# Designing a minibinder against a Bifidobacterium hydrolase

Our target is an SGNH/GDSL hydrolase family protein from Bifidobacterium.

Target sequence: MALQWWQRPIALTEALVAQHTVKLAPEPEGEREGLVRPARTDRTGEKGDARPITLVTVGDSLTVGCGVDRQSDGFVPDMARSLARITGRPVRWQTFGKLGATMRRARFRLLPQVKGRPDLLVLCAGSNDVMARRSGSEWREDLTAAIDEATALSDHVVVISSGQVYRSPALGSTLRRAILDMTDAQTAISRAVCADRGVTFVDMTHHDTGLTDEEFWAYDRFHPSKRCYQLLADGVLEQVGEATLKSL

Starting minibinder: MLTLEELIQRLLNSEDKEEFIANYQAVIDYLKAFYAEMVAHGDVDPDDIQRLKDIIAQLEQQFDAYQEDYQDDDDDDDDDDDDDDDDDFF

The two are predicted to dock like this:
């Protein structure tokens, strides 16, 4: 639902207030890469010696796990654990992310750092594009270029939608309505761009984790909690689909 | 006349303490005038009127705190941070 003419200045002012009052959780300490092994299986040895699946992510604060204390507790290791569980194979994960990154930053500064040919390459940005009020055409351009670069690096590229910043209790209610509308518009563009390029799009914009509001947010009331990251990671891989994941 | 968005951008791009203070005051002045316009219009949702009133009070409180801190700050001319990352908030 569109904002009334008087609500736009209110939302802009709420954004200014948030910039002065919201203290975002810092990027957590720890290594931004690791190896995750599947839980013990009843089959001897064969999967344990399998070539690890390589999982690389590029993106914003979610990909570096802002909101948790250690990198190993973050969203990307959670995806690696979920992937290892689903496939029965070890997963070597690595993440290239920065708090506040837009898709433009991911495109020009983060994605070029990816080395080798990861089995699964995940792009996860967009919330900061919404917060920066990047236009639909700017988003389309940056996302399309990022996808083109990512598909040159990996045969399996996944794009994850923006998160649910429109629910953040750290933000004013009029701003949240504006963020919801912009997020839905961005997601529609992302879905179309990904469909045109044959790339998997994972829409987490309205994903229901089943958590209460108190459980959903980290201490900064802006980033996901540790438990929320686990459930979001499971949700991402569920949308990618078991058949695809087992083909890596 | 500058729009609220333009005033906010000038505030966010302020290069020194004097400019920041002037731009912050300009935003507050705009919002007070806009509040008066909302009240006078007669059709604006009363909850939104109250919300803007509360936001103005909050900004004034933060502005007062900011001016106290800035009066004590040292010169910051030796921090040329090339990372002008506009990827954060706004």
């Amino acid at each position: 639902m569109a904002l009334q003419w008087w609500q736009r200045p209110i939302a802009l002012t709420e954004a200014l207030v948030a910039q002065h009052t919201v203290k975002l959780a810092p990027e957590p300490e720890g290594e931004r890469e690791g190896l995750v092994r599947p839980a013990r299986t009843d089959r001897t040895g064969e999967k344990g010696d399998a070539r690890p699946i390589t999982l690389v992510t590029v993106g914003d604060s979610l990909t570096v796990g802002c909101g948790v204390d250690r990198q190993s507790d973050g969203f990307v290791p959670d995806m690696a654990r979920s992937l290892a569980r689903i496939t029965g194979r070890p997963v070597r994960w690595q993440t290239f992310g920065k708090l506040g990154a837009t898709m433009r930053r991911a495109r020009f500064r983060l994605l070029p750092q990816v080395k080798g040919r990861p089995d699964l390459l995940v792009l996860c940005a967009g919330s900061n594009d919404v917060m920066a009020r990047r236009s639909g055409s700017e988003w389309r351009e940056d996302l399309t270029a990022a996808i083109d670069e990512a598909t040159a690096l990996s045969d399996h590229v996944v794009v994850i939608s923006s998160g649910q910043v429109y629910r953040s209790p750290a933000l004013g209610s009029t701003l949240r309505r504006a963020i919801l509308d912009m997020t839905d518009a961005q997601t529609a563009i992302s879905r179309a761009v990904c469909a045109d390029r044959g790339v998997t799009f994972v829409d987490m914009t309205h994903h229901d984790t089943g958590l209460t509001d108190e459980e959903f947010w980290a201490y900064d009331r802006f980033h996901p909690s540790k438990r929320c990251y686990q459930l979001l990671a499971d949700g991402v891989l569920e949308q990618v689909g078991e058949a695809t994941l087992k083909s890596l | 006349m500058l729009t609220l968005e333009e005033l906010i951008q000038r505030l966010l791009n302020s290069e020194d303490k004097e400019e920041f203070i002037a731009n912050y005051q300009a935003v507050i002045d705009y919002l007070k005038a806009f509040y008066a316009e909302m009240v006078a219009h007669g059709d604006v949702d009363p909850d939104d009127i109250q919300r803007l009133k509360d936001i103005i009070a909050q900004l004034e409180q933060q502005f007062d705190a900011y001016q106290e801190d800035y009066q004590d700050d040292d010169d910051d001319d030796d921090d040329d941070d090339d990372d002008d990352d506009d990827d954060d908030f706004f």

All the structures and binding effects here are computed rather than measured, so they may be mistaken.

## 1. D83E

The thing to know about D83E is that it leaves predicted binding about where it was. Binder position 83 lies in the acidic tail, where neither aspartate nor the longer glutamate holds a lasting contact with the target. The starting sequence remains our working design.

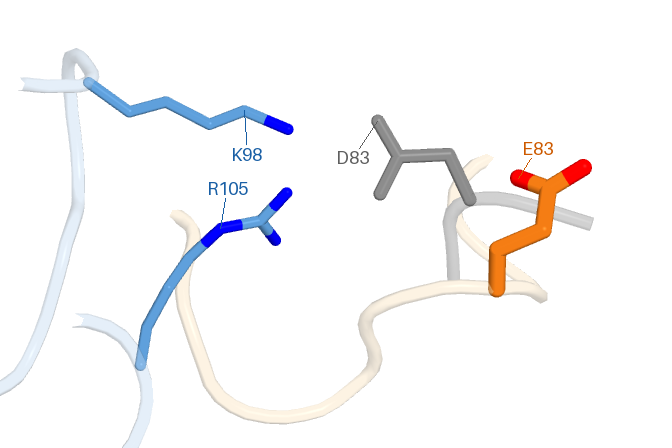
D83E, with the old side chain in gray, the new one in orange, and target Lys98 and Arg105 in blue. In every panel, a dashed line is a polar contact in that particular model; a bond that most other predictions lack is treated as absent in the text.

## 2. L12M, Y24R, D48P and R51Y

Here we examine L12M, Y24R, D48P and R51Y together. Predicted binding is essentially unaffected. In the binder's third helix, Pro48 still rests against target Trp6 but loses the aspartate's hydrogen bonds to Trp6 and Gln7. Binder Tyr51 hydrogen-bonds to target Glu14 instead of Ser173, which may compensate. Positions 12 and 24 behave as before, and we keep none of these changes.

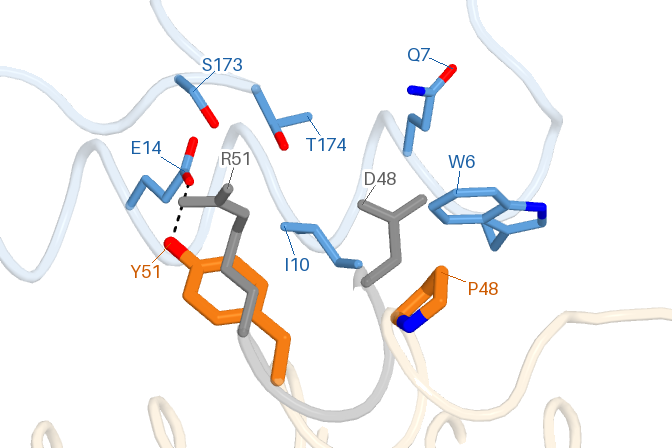
R51Y and D48P, with target Trp6, Gln7, Ile10, Glu14 and Ser173.

## 3. D48N

Once D48N is introduced, the predicted interaction weakens sharply, and the binder cannot be placed reliably. Asparagine is about the size of aspartate but neutral, so the charge may help the hydrogen bonds to target Trp6 and Gln7. Yet we just saw proline tolerated alongside other changes, so those bonds cannot be the whole story. Binder Asp48 stays.

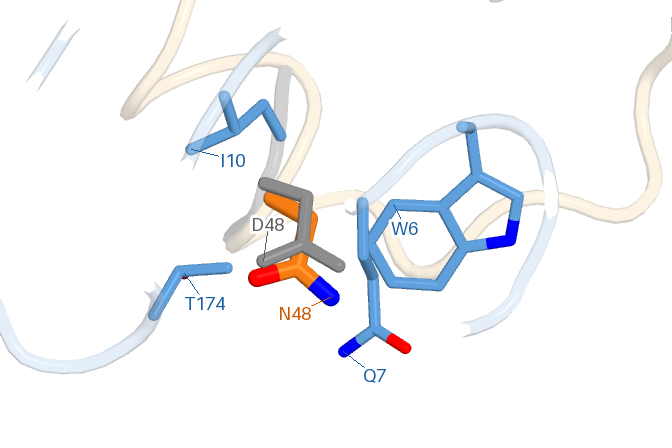
D48N, with target Trp6, Gln7, Ile10 and Thr174.

## 4. L59F

The thing to know about L59F is that it greatly weakens the modelled interaction. Leu59, on the binder's third helix, sits against target Val17. With phenylalanine, no dependable arrangement emerges, so we can only suspect that the ring is too bulky. We keep leucine.

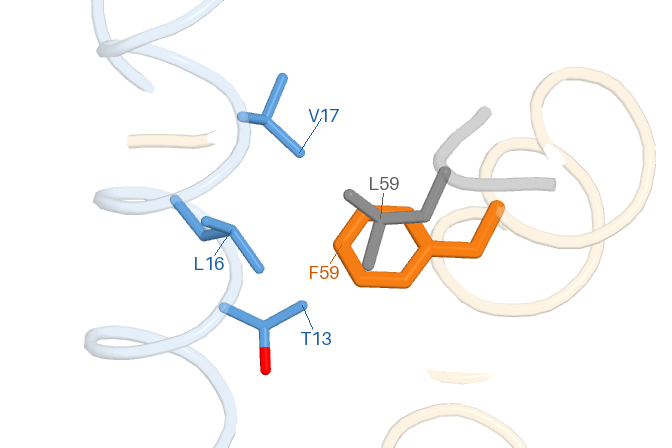
L59F, with target Thr13, Leu16 and Val17.

## 5. D45P

Here we look at D45P. Computed binding hardly moves. In the loop before the binder's third helix, proline settles against target Trp6, which the aspartate only grazed. Meanwhile, binder Asp48 loses contact with target Ile10. The two effects may cancel, and the working design stands.

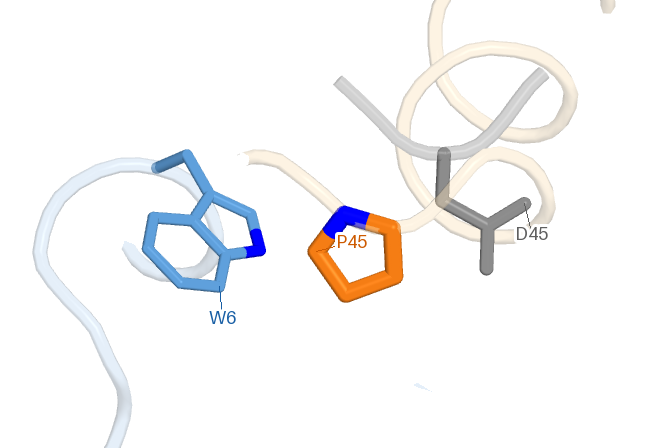
D45P, beside target Trp6.

## 6. L12H

Once L12H is introduced, the predicted interaction strengthens. On the binder's first helix, Leu12 simply leaned against target Gln19, whereas histidine forms a hydrogen bond with it. A polar partner plausibly suits the glutamine's amide better than a hydrocarbon does. His12 joins the working design.

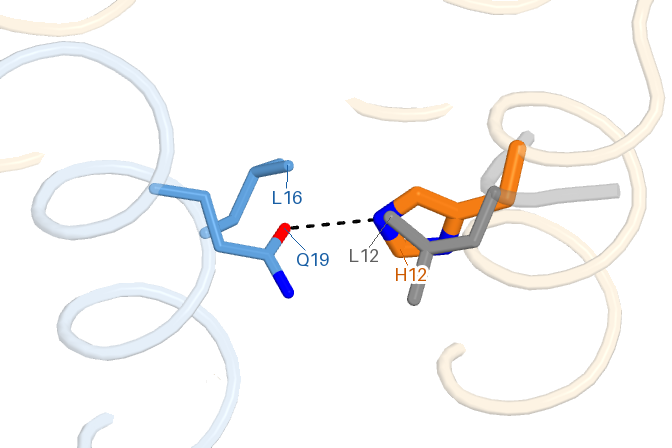
L12H, with target Leu16 and Gln19.

## 7. L52M

The thing to know about L52M is that it improves predicted binding. Leu52, on the binder's third helix, scarcely reached target Ile10, while methionine lies against both Pro9 and Ile10. Its longer, flexible chain seems to fill this nonpolar patch better. We carry Met52 forward.

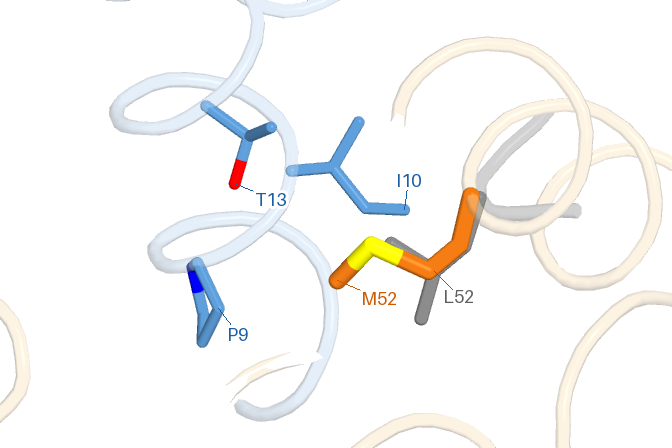
L52M, with target Pro9, Ile10 and Thr13.

## 8. L31F

Here we examine L31F. Predicted binding is greatly diminished. Leu31, on the binder's second helix, rests on target Thr13, and the variant gives no trustworthy complex to inspect. As at position 59, a rigid ring may not fit where leucine does. We set it aside.

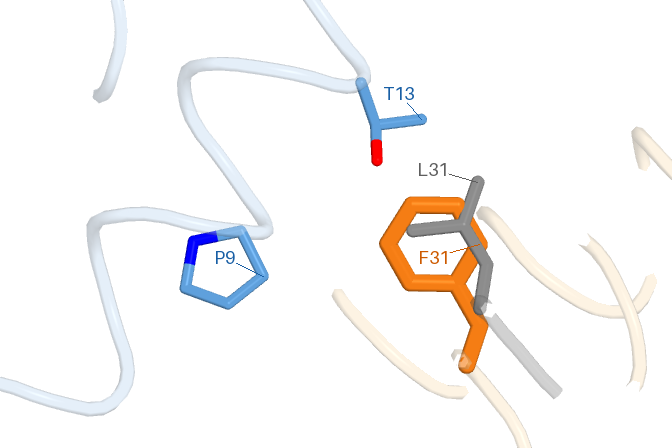
L31F, with target Pro9 and Thr13.

## 9. E5G, I8V, M52F and D87E

Once E5G, I8V, M52F and D87E go in, the modelled interaction becomes far weaker. Binder Gly5 gives up a salt bridge to target Arg133 and most of its contact with target Leu12, and glycine also tends to destabilize helices. Binder Val8 makes no lasting contact, Phe52 additionally meets target Thr13, and the tail's Glu87 just brushes target Arg105. A looser first helix or crowding at position 52 could be responsible, but we cannot separate them. All four are dropped.

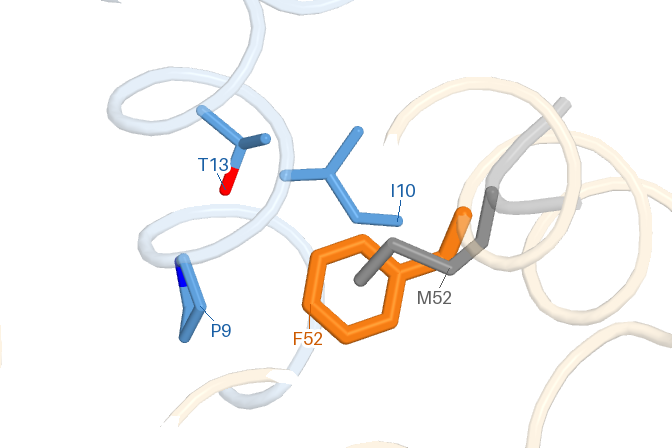
M52F, with target Pro9, Ile10 and Thr13.

## 10. M38F, I55M, D86R and D87F

The thing to know about M38F, I55M, D86R and D87F is that together they weaken predicted binding. Binder Phe38 and Met55 extend their reach to target Ile10 and Val17, respectively. The tail's Phe87 spreads over a nonpolar target patch including Ala15, Leu171 and Phe222.

But reversing the charge at binder position 86 removes a salt bridge to target Arg105. The binder also shifts, and its Glu5, Leu11 and Leu31 lose packing contacts. Those losses may outweigh the gains, and we keep the working design.

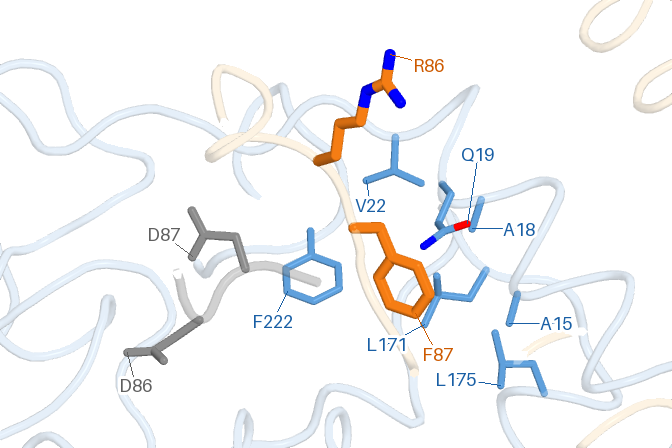
D87F and D86R, with the old binder laid onto the new pose, near target Ala15, Gln19, Val22, Leu171 and Phe222.

## 11. V44L

Here we consider V44L. Computed binding is diminished. From its loop, binder Val44 touches both target Trp5 and Trp6, while leucine keeps only Trp6. Farther away, binder Gln62 loses target His20. The compact valine appears to fit the tryptophan pair better, and it stays.

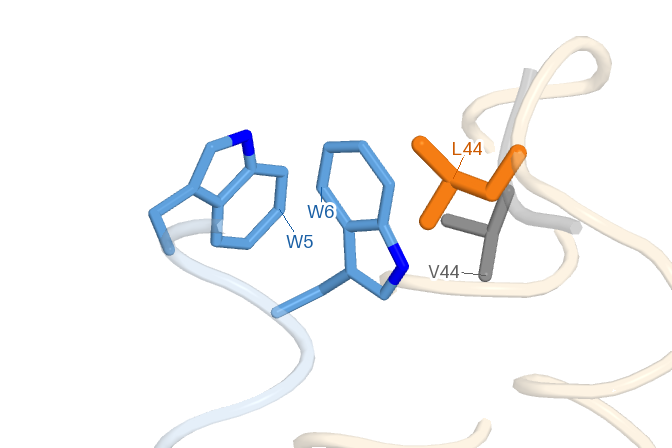
V44L, with target Trp5 and Trp6.

## 12. F90A

Once F90A is introduced, the predicted interaction persists almost unaltered. The binder's terminal Phe90 lay against target Ala18, Val22, Met131, Leu171 and Phe222, and alanine holds none of them steadily. The contacts don't explain this result, though a mobile tail might contribute less than one structure suggests. We leave the working design alone.

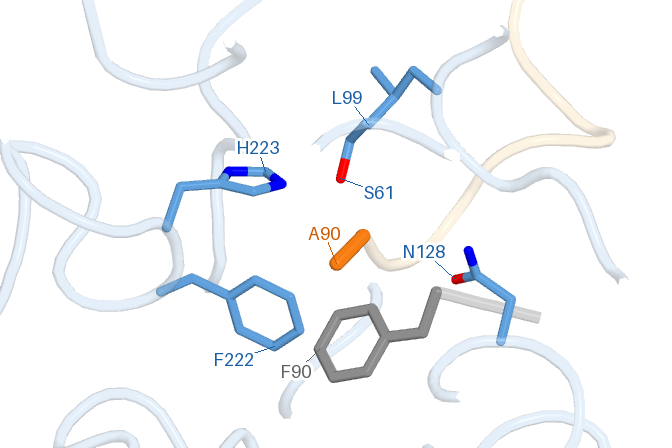
F90A, with the old binder laid onto the new pose, near target Ser61, Leu99, Asn128, Phe222 and His223.

## 13. F89K

The thing to know about F89K is that it makes little difference to expected binding. Binder Phe89 touched target Ala132, and lysine finds no regular partner. This tail ring also looks dispensable, but the change is not carried forward.

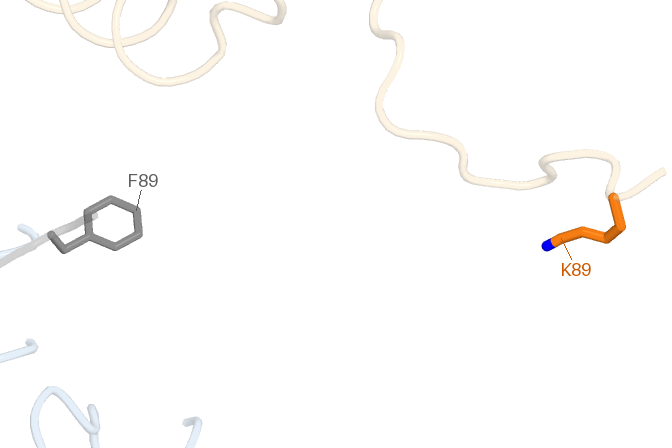
F89K, with the old binder laid onto the new pose and no target residue close enough to draw.

## 14. R51K

Here we examine R51K. Predicted binding is much the same. On the binder's third helix, lysine loses arginine's contact with target Ile10, but hydrogen-bonds to Thr174 as well as Ser173. That looks like an even trade between two long, positive side chains. We retain Arg51.

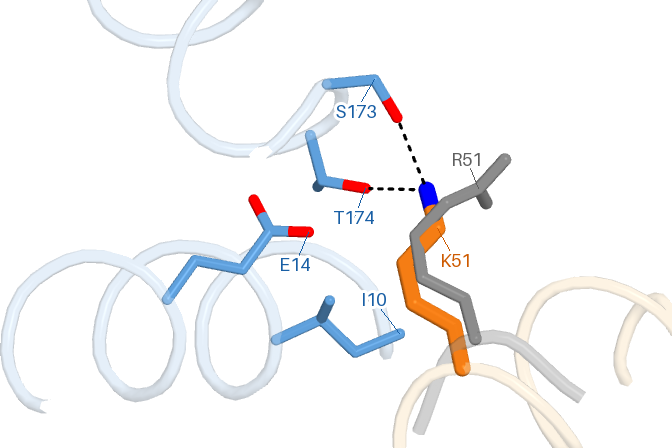
R51K, with target Ile10, Glu14, Ser173 and Thr174.

## 15. E5L, Q62M, Y66K and F90A

Once E5L, Q62M, Y66K and F90A are introduced, the modelled interaction strengthens. Binder Leu5 forgoes the salt bridge to target Arg133 but stays against target Leu12, where binder Ile8 now also settles. On the third helix, Met62 covers target Val17 as well as His20. Binder Lys66 and Ala90 make only glancing contacts.

Since F90A alone did little, better nonpolar packing around positions 5 and 62 is a reasonable guess, although neither change is isolated. All four enter the working design.

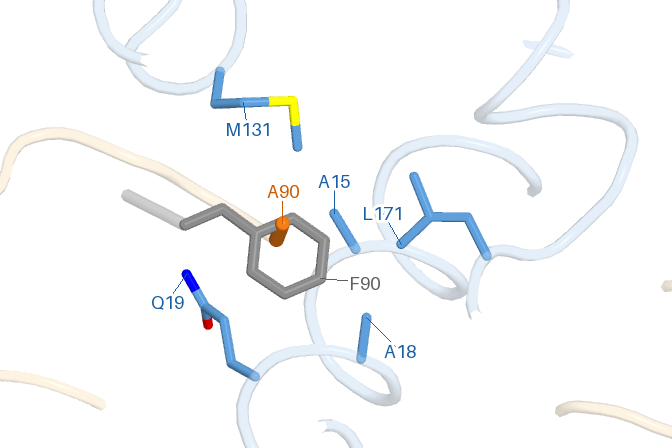
F90A, with the old binder laid onto the new pose, near target Ala15, Ala18, Gln19, Met131 and Leu171.

## 16. D48E, Q58M, D82E and F89M

The thing to know about D48E, Q58M, D82E and F89M is that together they severely weaken predicted binding. Binder Glu48 keeps its charge but loses the hydrogen bonds to target Trp6 and Gln7 and the contact with Ile10. Binder Met52 also slips off target Pro9. Position 58 still meets target Val17, and the two changed tail residues have little or no contact. The extra length at position 48 is a likely but unproven cause. We discard this variant.

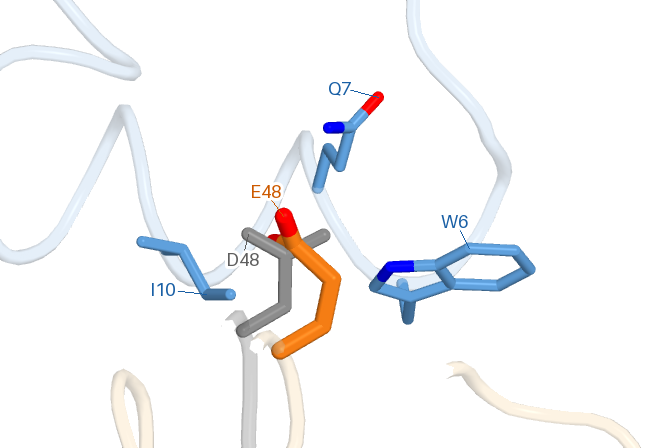
D48E, with target Trp6, Gln7 and Ile10.

## What this target wants

The best design carries E5L, L12H, L52M, Q62M, Y66K and F90A, and is predicted to bind far better than the start.

Final sequence: MLTLLELIQRLHNSEDKEEFIANYQAVIDYLKAFYAEMVAHGDVDPDDIQRMKDIIAQLEQMFDAKQEDYQDDDDDDDDDDDDDDDDDFA

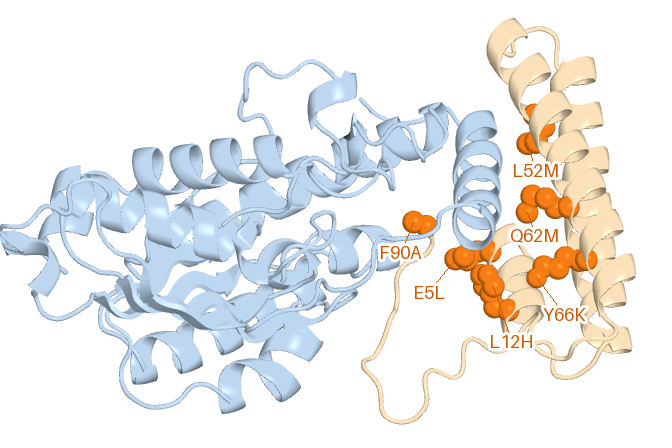
The final complex, with the target in pale blue, the binder in pale orange, and side chains that differ from the start as orange spheres.

The predictions favor a close, mostly nonpolar fit along the target's helical stretch from Trp5 to His20. Binder Phe34, Met38, His41 and a compact Val44 gather around the two tryptophans. Binder Leu4, Leu5, Ile8 and Leu11 cover target Pro9, Leu12 and Leu16, while binder Leu31, Ile55 and Leu59 cover target Thr13 and Val17. Flexible methionine is favored at position 52 and, less certainly, at 62.

Among the binder's polar residues, the predictions favor keeping Asp48 opposite target Trp6 and Gln7, and accept arginine or lysine at position 51. Histidine is preferred to leucine at position 12, although its hydrogen bond to target Gln19 is not among the final model's contacts.

What they discourage is phenylalanine at binder position 31 or 59, leucine at 44, and asparagine or probably glutamate at 48. Single changes in the tail make little difference, so the predictions favor preserving the fit of the helices over adding contacts there.